A methionine in a loop marks the binding site on this target, a bacterial RidA family protein. The site also takes in other loops, a lysine on a strand and one face of a helix. The binder is a nanobody. Every structure and binding outcome described here is computed, and none has been measured.

Target sequence: MNIERFHQNKNMSKYVIHDKTVYMSGQVAMDPSGSFEEQLHQILNQIDVQFQEIGIDRSHILRAMIWIDDYQKWPALNEIWNAWIPADNKPARSCVESKLAFPQYQVEVEITAAL

Starting nanobody: QVQLVESGGGLVQPGGSLRLSCAASGFPEGEFGLYAMGWFRQAPGQGLEAVAAIDNDGYITYYADSVKGRFTISRDNSKNTLYLQMNSLRAEDTAVYYCAATFIDVDSDGSVYQYWGQGTLVTVSS

Modelled complex:
Amino acid sequence: MNIERFHQNKNMSKYVIHDKTVYMSGQVAMDPSGSFEEQLHQILNQIDVQFQEIGIDRSHILRAMIWIDDYQKWPALNEIWNAWIPADNKPARSCVESKLAFPQYQVEVEITAAL
Amino acid sequence: QVQLVESGGGLVQPGGSLRLSCAASGFPEGEFGLYAMGWFRQAPGQGLEAVAAIDNDGYITYYADSVKGRFTISRDNSKNTLYLQMNSLRAEDTAVYYCAATFIDVDSDGSVYQYWGQGTLVTVSS
Repeated sequence: MNIERFHQNKNMSKYVIHDKTVYMSGQVAMDPSGSFEEQLHQILNQIDVQFQEIGIDRSHILRAMIWIDDYQKWPALNEIWNAWIPADNKPARSCVESKLAFPQYQVEVEITAAL
Repeated sequence: QVQLVESGGGLVQPGGSLRLSCAASGFPEGEFGLYAMGWFRQAPGQGLEAVAAIDNDGYITYYADSVKGRFTISRDNSKNTLYLQMNSLRAEDTAVYYCAATFIDVDSDGSVYQYWGQGTLVTVSS
């Protein structure tokens, strides 16, 4: 059994690879002081940087779990998400309204991807 | 007792460059590299503004739109030091610059950044 863990901090790995599947930690914006849209763009860029290191792209996404702090932001989420995700390779997706770990965060995205 | 101390501020002409350093001490050996870091600034009469951020091993960075292409954040975990290279400086970059460190999932009083320096003044003026 081969479990590879990458970019660990005190509490977690940014991503873990096992059996050709990538399990990424939930992503929040590096700077959460801005708008929902600014936070989401940061998150998507962070995911792209990790994908580049892993050697995969957005078409490899199997599942996305998305938390937003206010359901009324669903249209903004979808506009940005749909522009980012490949039209022919949409992942399984869940999106729910929830409080996040800190009140500054407005959105969090968790990705599971195939190598 | 974690301490962050900024240096490298000063007076510079528009178009000039400065390099800020943030020396960290009081971290257990090797633990500086477990923290994400950021640079923040506050101009007189203004609120605090995030300038740039970098994750614990230097892998992911963030820049405010106002500084993209002009500023570069970096870190040297072997020296427990964070850097901000500031090029093509403008009058609006005049501010006190603070470095800060965070450990995501640390207990929060509403703040993401847990440790802060005292600041270093950058003045951009002819």

Residues are numbered sequentially along each chain, not by an antibody scheme. At the start, the nanobody's CDR2 meets target His7, Lys14, Met30 and the helix, CDR1 touches target Asn9, and CDR3 reaches target Lys10 and Gln104. Each variant is made by editing the incumbent, the best nanobody so far.

## Variant 1: I54F

Binder Ile54, in CDR2, only grazes target Met30. What happens with the larger, aromatic side chain of I54F?

Prediction: The edit is predicted to be harmful, and the start remains the incumbent. The variant has no reliable pose, so its contacts cannot explain the loss.

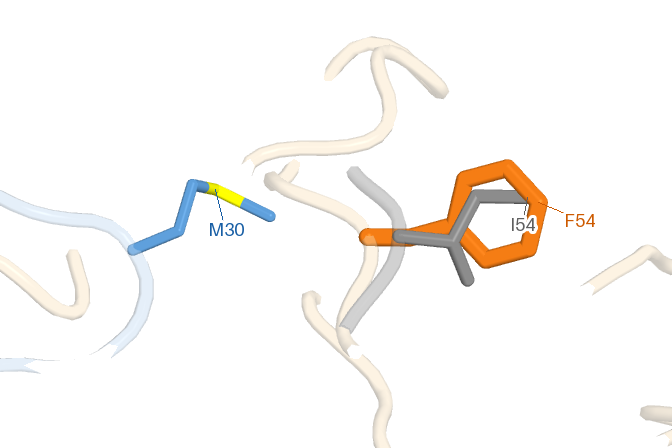
I54F laid onto the earlier design's pose near target Met30, with the old side chain gray, the new one orange and the target blue. Here and below, any dashes link polar atoms that lie close in one sampled model; a bond that most other predictions lack is treated as absent in the text.

## Variant 2: Y59S+F103L

Binder Tyr59 lies against target His7, Lys14, Val49, Gln50 and Glu53, hydrogen bonding to Glu53 and the Val49 backbone. Binder Phe103 rests on target Lys10. How does Y59S+F103L fare?

Prediction: The pair is predicted to diminish binding and is set aside. No dependable placement emerges. Losing the broad contact of the ring at 59 is a plausible cause, but the edits are not tested separately.

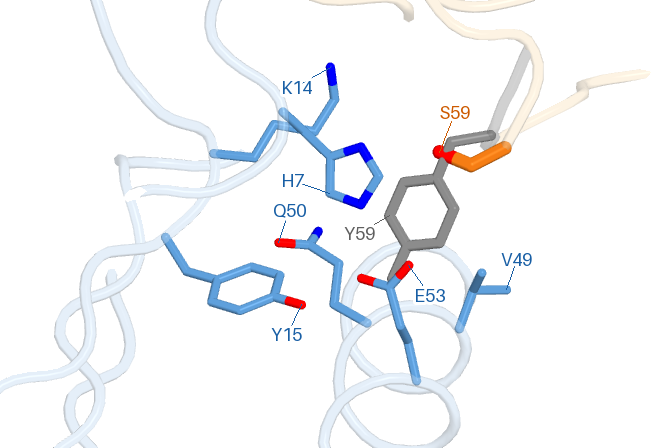
Y59S laid onto the earlier design's pose, among target His7, Lys14, Val49, Gln50 and Glu53.

## Variant 3: G110W+V112E

In CDR3, binder Gly110 hydrogen bonds through its backbone to target Gln104, which binder Val112 also touches. What does G110W+V112E do?

Prediction: This is a predicted loss, and the incumbent stands. The binding geometry becomes uncertain. Tryptophan may restrict a loop that glycine leaves flexible, or glutamate may suit the valine's position poorly.

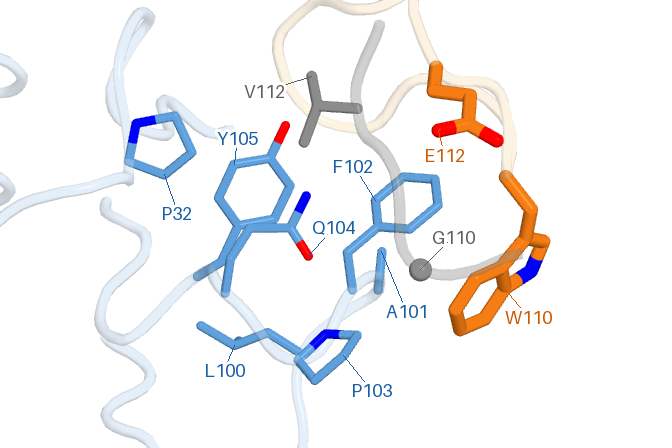
G110W+V112E beside target Pro32, Phe102, Gln104 and Tyr105.

## Variant 4: D107T

Binder Asp107, in CDR3, makes no consistent contact with the target. Does D107T matter?

Prediction: The edit is predicted to boost binding greatly, and it is carried forward. Thr107 hydrogen bonds to the backbone of target Met30, and the pose shifts. Target Lys10 gains a salt bridge with binder Glu31, packing with binder Leu34 and a hydrogen bond with binder Tyr35, while some CDR2 packing is lost. A small, neutral side chain probably approaches this loop more easily than a carboxylate, which is costly to strip of water and could be repelled by target Asp31.

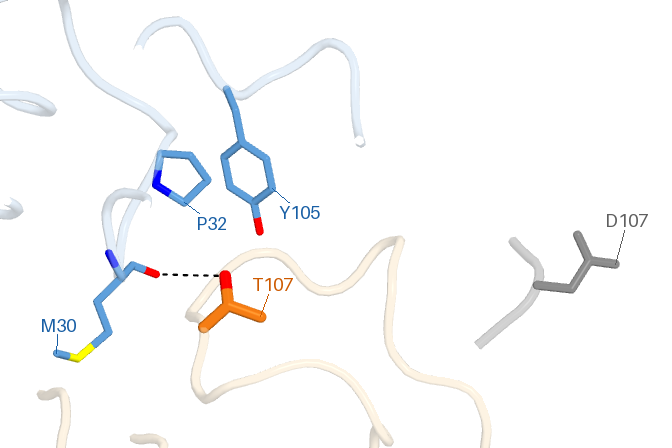
D107T with the old binder laid onto the new pose, near target Met30, Pro32 and Tyr105.

## Variant 5: S108E

Binder Ser108 shares a backbone-to-backbone hydrogen bond with target Met30, and both touches and hydrogen bonds to target Asp31. What follows from S108E?

Prediction: A large predicted loss follows, so Ser108 stays. The nanobody can no longer be placed with confidence. Glutamate probably brings too much length, and a like charge, to a close fit against target Asp31.

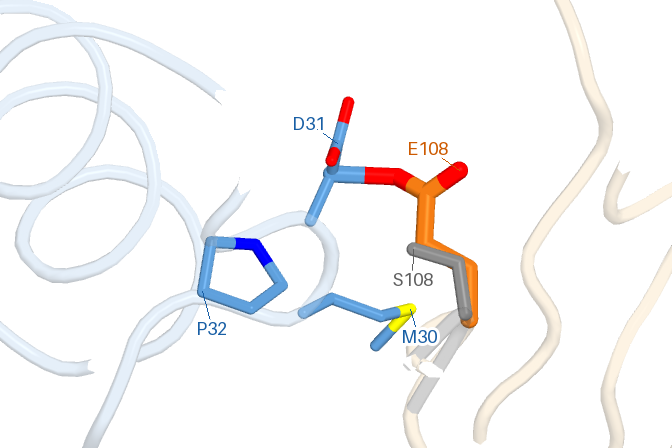
S108E next to target Met30, Asp31 and Pro32.

## Variant 6: F103D

The ring of binder Phe103, in CDR3, leans on target Lys10. How does F103D compare?

Prediction: The edit is predicted to be beneficial and joins D107T in the incumbent. Asp103 still touches target Lys10 and adds a hydrogen bond from its backbone to target Asn11. At target Met30, binder Ser108 gains a hydrogen bond to the backbone and binder Tyr62 loses contact. A small acidic residue likely suits the polar, positively charged surroundings of target Lys10 better than a hydrophobic ring does.

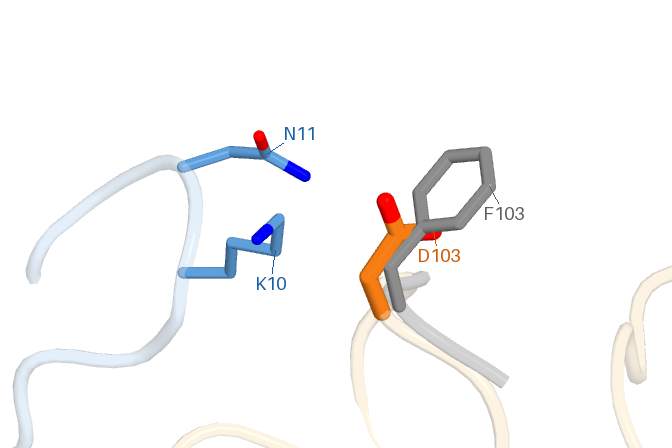
F103D beside target Lys10 and Asn11.

## Variant 7: Y59F+I60M

Binder Tyr59 now contacts target His7, Lys14, Gln50 and Glu53, with a hydrogen bond to Glu53. Binder Ile60 touches target Met30. What is the effect of Y59F+I60M?

Prediction: Together the edits are predicted to be very helpful, and both enter the incumbent. Phe59 keeps the ring's packing without the hydrogen bond, while Met60 extends from target Met30 to Gln46, Val49 and Gln50 on the helix. Binder Tyr62 returns to target Met30 and binder Asp105 hydrogen bonds to target Asn9, though binder Ile104 leaves target Phe102. Methionine's flexible reach may fill the space better, but neither edit can be credited alone.

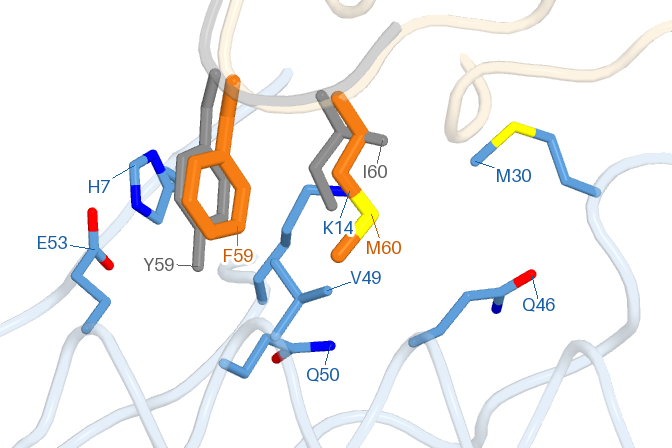
Y59F+I60M among target His7, Lys14, Met30, Gln46, Val49, Gln50 and Glu53.

## Variant 8: F59R

Binder Phe59 sits against target His7, Lys14, Gln50 and Glu53. What comes of placing a positive charge there with F59R?

Prediction: The change is predicted to be strongly deleterious, and Phe59 is retained. Arg59 touches target His7 and forms a salt bridge with target Glu53. However, binder Asp55 loses its salt bridge to target Lys14, and binder Met60 loses target Val49 and Gln50. The new ion pair apparently cannot replace the ring's packing and the neighbouring contacts it may support.

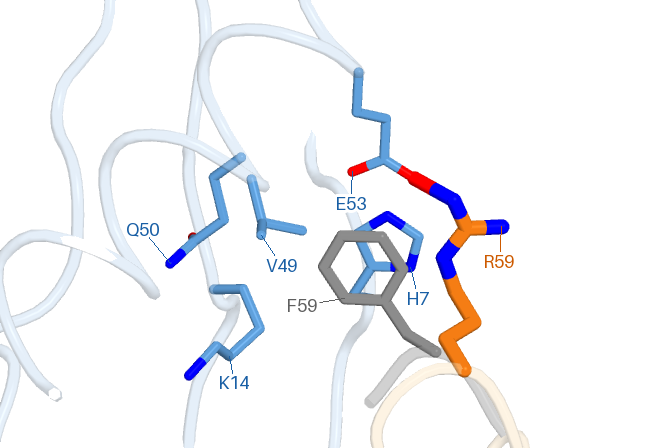
F59R with target His7, Lys14, Val49, Gln50 and Glu53.

## Variant 9: D57Y

Binder Asp57, in CDR2, touches target His7 and hydrogen bonds to it. How does the interface respond to D57Y?

Prediction: Binding is predicted to diminish sharply, so the incumbent keeps Asp57. Tyr57 touches target His7 without the hydrogen bond. Binder Phe59 trades target His7 and Lys14 for Val49, and binder Leu34 loses its backbone bond to target Lys10. The bulky ring seems both to remove a polar anchor and to displace its neighbour.

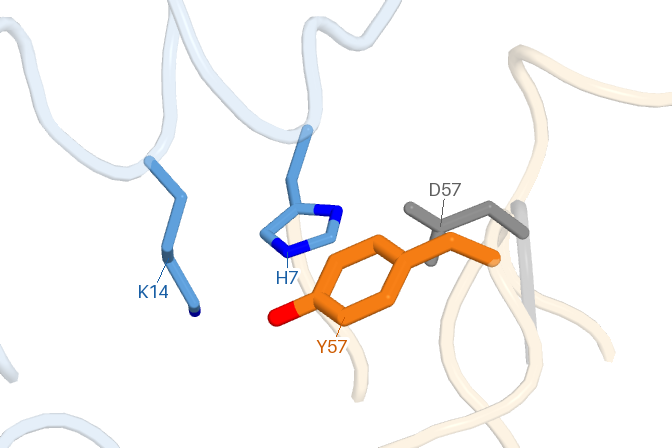
D57Y near target His7 and Lys14.

## Variant 10: S108A

Binder Ser108 hydrogen bonds to target Asp31 and, backbone to backbone, to target Met30. What happens when S108A removes its hydroxyl?

Prediction: The edit is predicted to be about neutral, and the incumbent keeps serine. Ala108 preserves the backbone bond and still touches target Asp31, which now hydrogen bonds to binder Tyr62. Taken with S108E, this suggests that a small, uncharged side chain matters more than the hydroxyl.

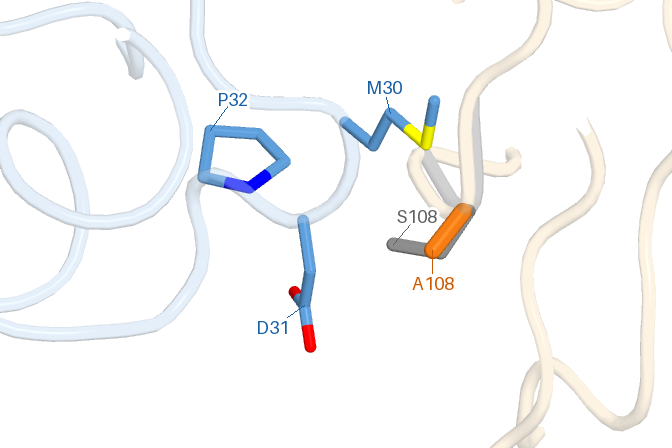
S108A alongside target Met30, Asp31 and Pro32.

## Variant 11: L34F

Binder Leu34, in CDR1, nestles against target Asn9 and Lys10, and its backbone hydrogen bonds to that of Lys10. How does L34F compare?

Prediction: The result is a predicted loss, and Leu34 stays. Phe34 touches the same residues, but the backbone bond disappears, as does the salt bridge from binder Glu31 to target Lys10. Binder Tyr35 gains a hydrogen bond to that lysine. The larger ring may hold the backbones out of alignment.

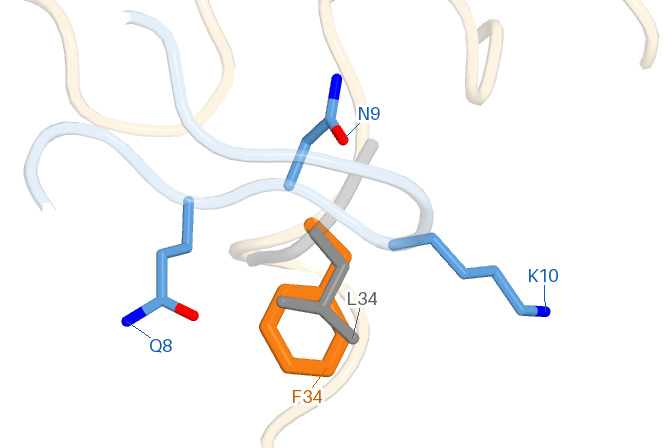
L34F beside target Gln8, Asn9 and Lys10.

## Variant 12: F59L+S111G

Binder Phe59 spans target His7, Lys14, Gln50 and Glu53, whereas binder Ser111 just brushes target Gln104. What does F59L+S111G bring?

Prediction: The pair is predicted to be very harmful, and neither edit is kept. Leu59 contacts target His7, Val49 and Glu53 but misses Lys14 and Gln50. The Gly111 backbone hydrogen bonds to target Tyr105, while target Lys10 loses its salt bridge and backbone bond with CDR1. A need for an aromatic ring at 59 would fit the other variants there, although the glycine may also contribute.

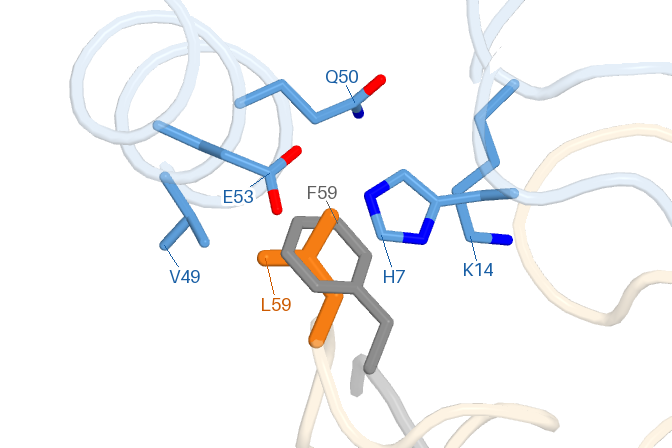
F59L among target His7, Lys14, Val49, Gln50 and Glu53.

## Variant 13: L34E

Binder Leu34 holds target Asn9 and Lys10 by packing, and Lys10 by a backbone bond too. What if L34E puts an acid beside that lysine?

Prediction: The edit is predicted to be deleterious, leaving the incumbent unchanged. Glu34 touches both residues, but it forms no salt bridge and loses the backbone bond. Binder Tyr35 swaps its packing on target Lys10 for a hydrogen bond. As with L34F, leucine's shape appears to support the backbone pairing better.

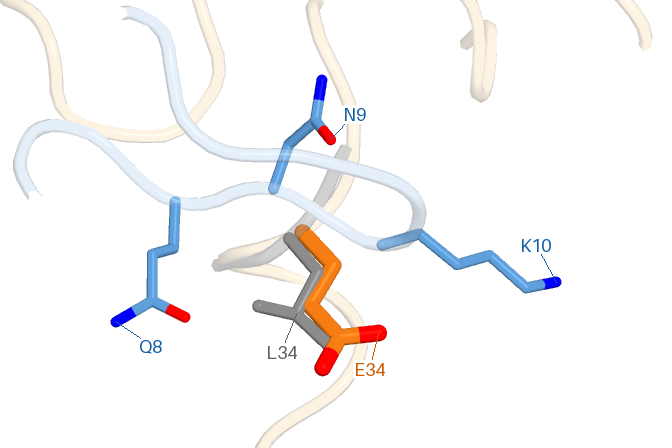
L34E next to target Gln8, Asn9 and Lys10.

## Variant 14: T107L

Binder Thr107 hydrogen bonds to the backbone of target Met30. How does the hydrophobic side chain of T107L fare?

Prediction: Leucine is predicted to diminish binding, and Thr107 remains. Leu107 lies against target Met30, Pro32 and Tyr105 but lacks the hydrogen bond, and binder Asp109 loses contact with target Pro32. The salt bridge from binder Glu31 to target Lys10 also goes. A compact hydrogen-bonding group seems to be worth more here than wider packing.

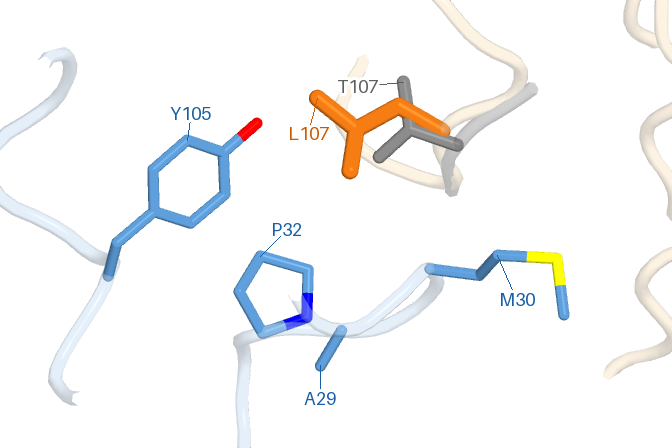
T107L with target Ala29, Met30, Pro32 and Tyr105.

## Variant 15: L34E+M60L

Binder Leu34 meets target Asn9 and Lys10, and binder Met60 bridges target Met30, Gln46, Val49 and Gln50. What is the outcome of L34E+M60L?

Prediction: The combination is predicted to be harmful and is not adopted. Glu34 keeps only its packing on target Lys10, which loses contacts with binder Glu31, Tyr35 and Asp103. Leu60 touches target Lys14 and Met30 but no longer reaches the helix. That may be costly, but L34E alone is already a predicted loss, so the share of M60L is unclear.

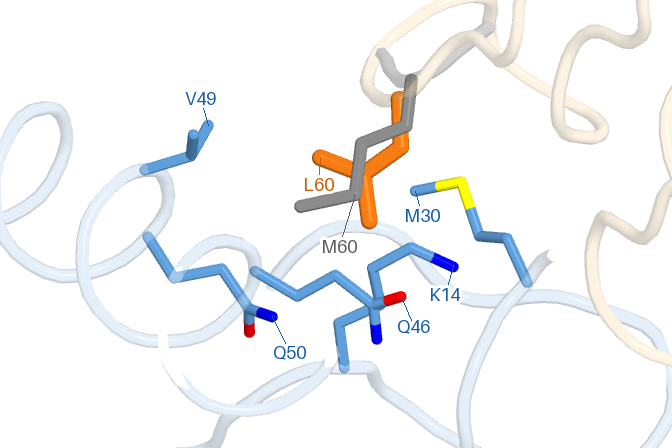
M60L among target Lys14, Met30, Gln46, Val49 and Gln50.

## The best design and what the target wants

The best design is Variant 7, which carries Y59F+I60M+F103D+D107T. It shows a large predicted gain over the start, and its interface is modelled with confidence.

Final nanobody: QVQLVESGGGLVQPGGSLRLSCAASGFPEGEFGLYAMGWFRQAPGQGLEAVAAIDNDGFMTYYADSVKGRFTISRDNSKNTLYLQMNSLRAEDTAVYYCAATDIDVTSDGSVYQYWGQGTLVTVSS

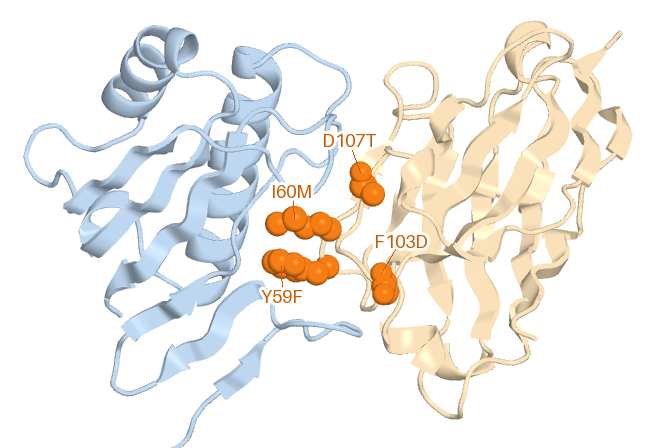
The whole final complex, with the target pale blue, the binder pale orange and the side chains that differ from the start as orange spheres.

At the target's Met30 loop, the predictions favor small, uncharged binder residues that hydrogen bond to the backbone: threonine at 107, and serine or alanine at 108. Toward the helix they favor an aromatic ring at binder position 59 and a long, flexible hydrophobic side chain at 60, with Phe59 and Met60 the best pair tried.

The target's polar residues call for well-placed acids. Binder Asp57 pairs with target His7, binder Asp55 and Asp105 with target Lys14, and binder Glu31 and Asp103 with target Lys10, though only positions 57 and 103 among these are tested by edits. Leucine at binder position 34 best preserves the backbone bond to target Lys10.

The predictions disfavor acids at binder positions 107 and 108, leucine at 107, bulky rings at 34, 54 and 57, and removal of the ring at 59. They also warn against adding a charge merely because its opposite is nearby, as with binder Glu34 or Arg59, when existing packing or backbone bonds are the price.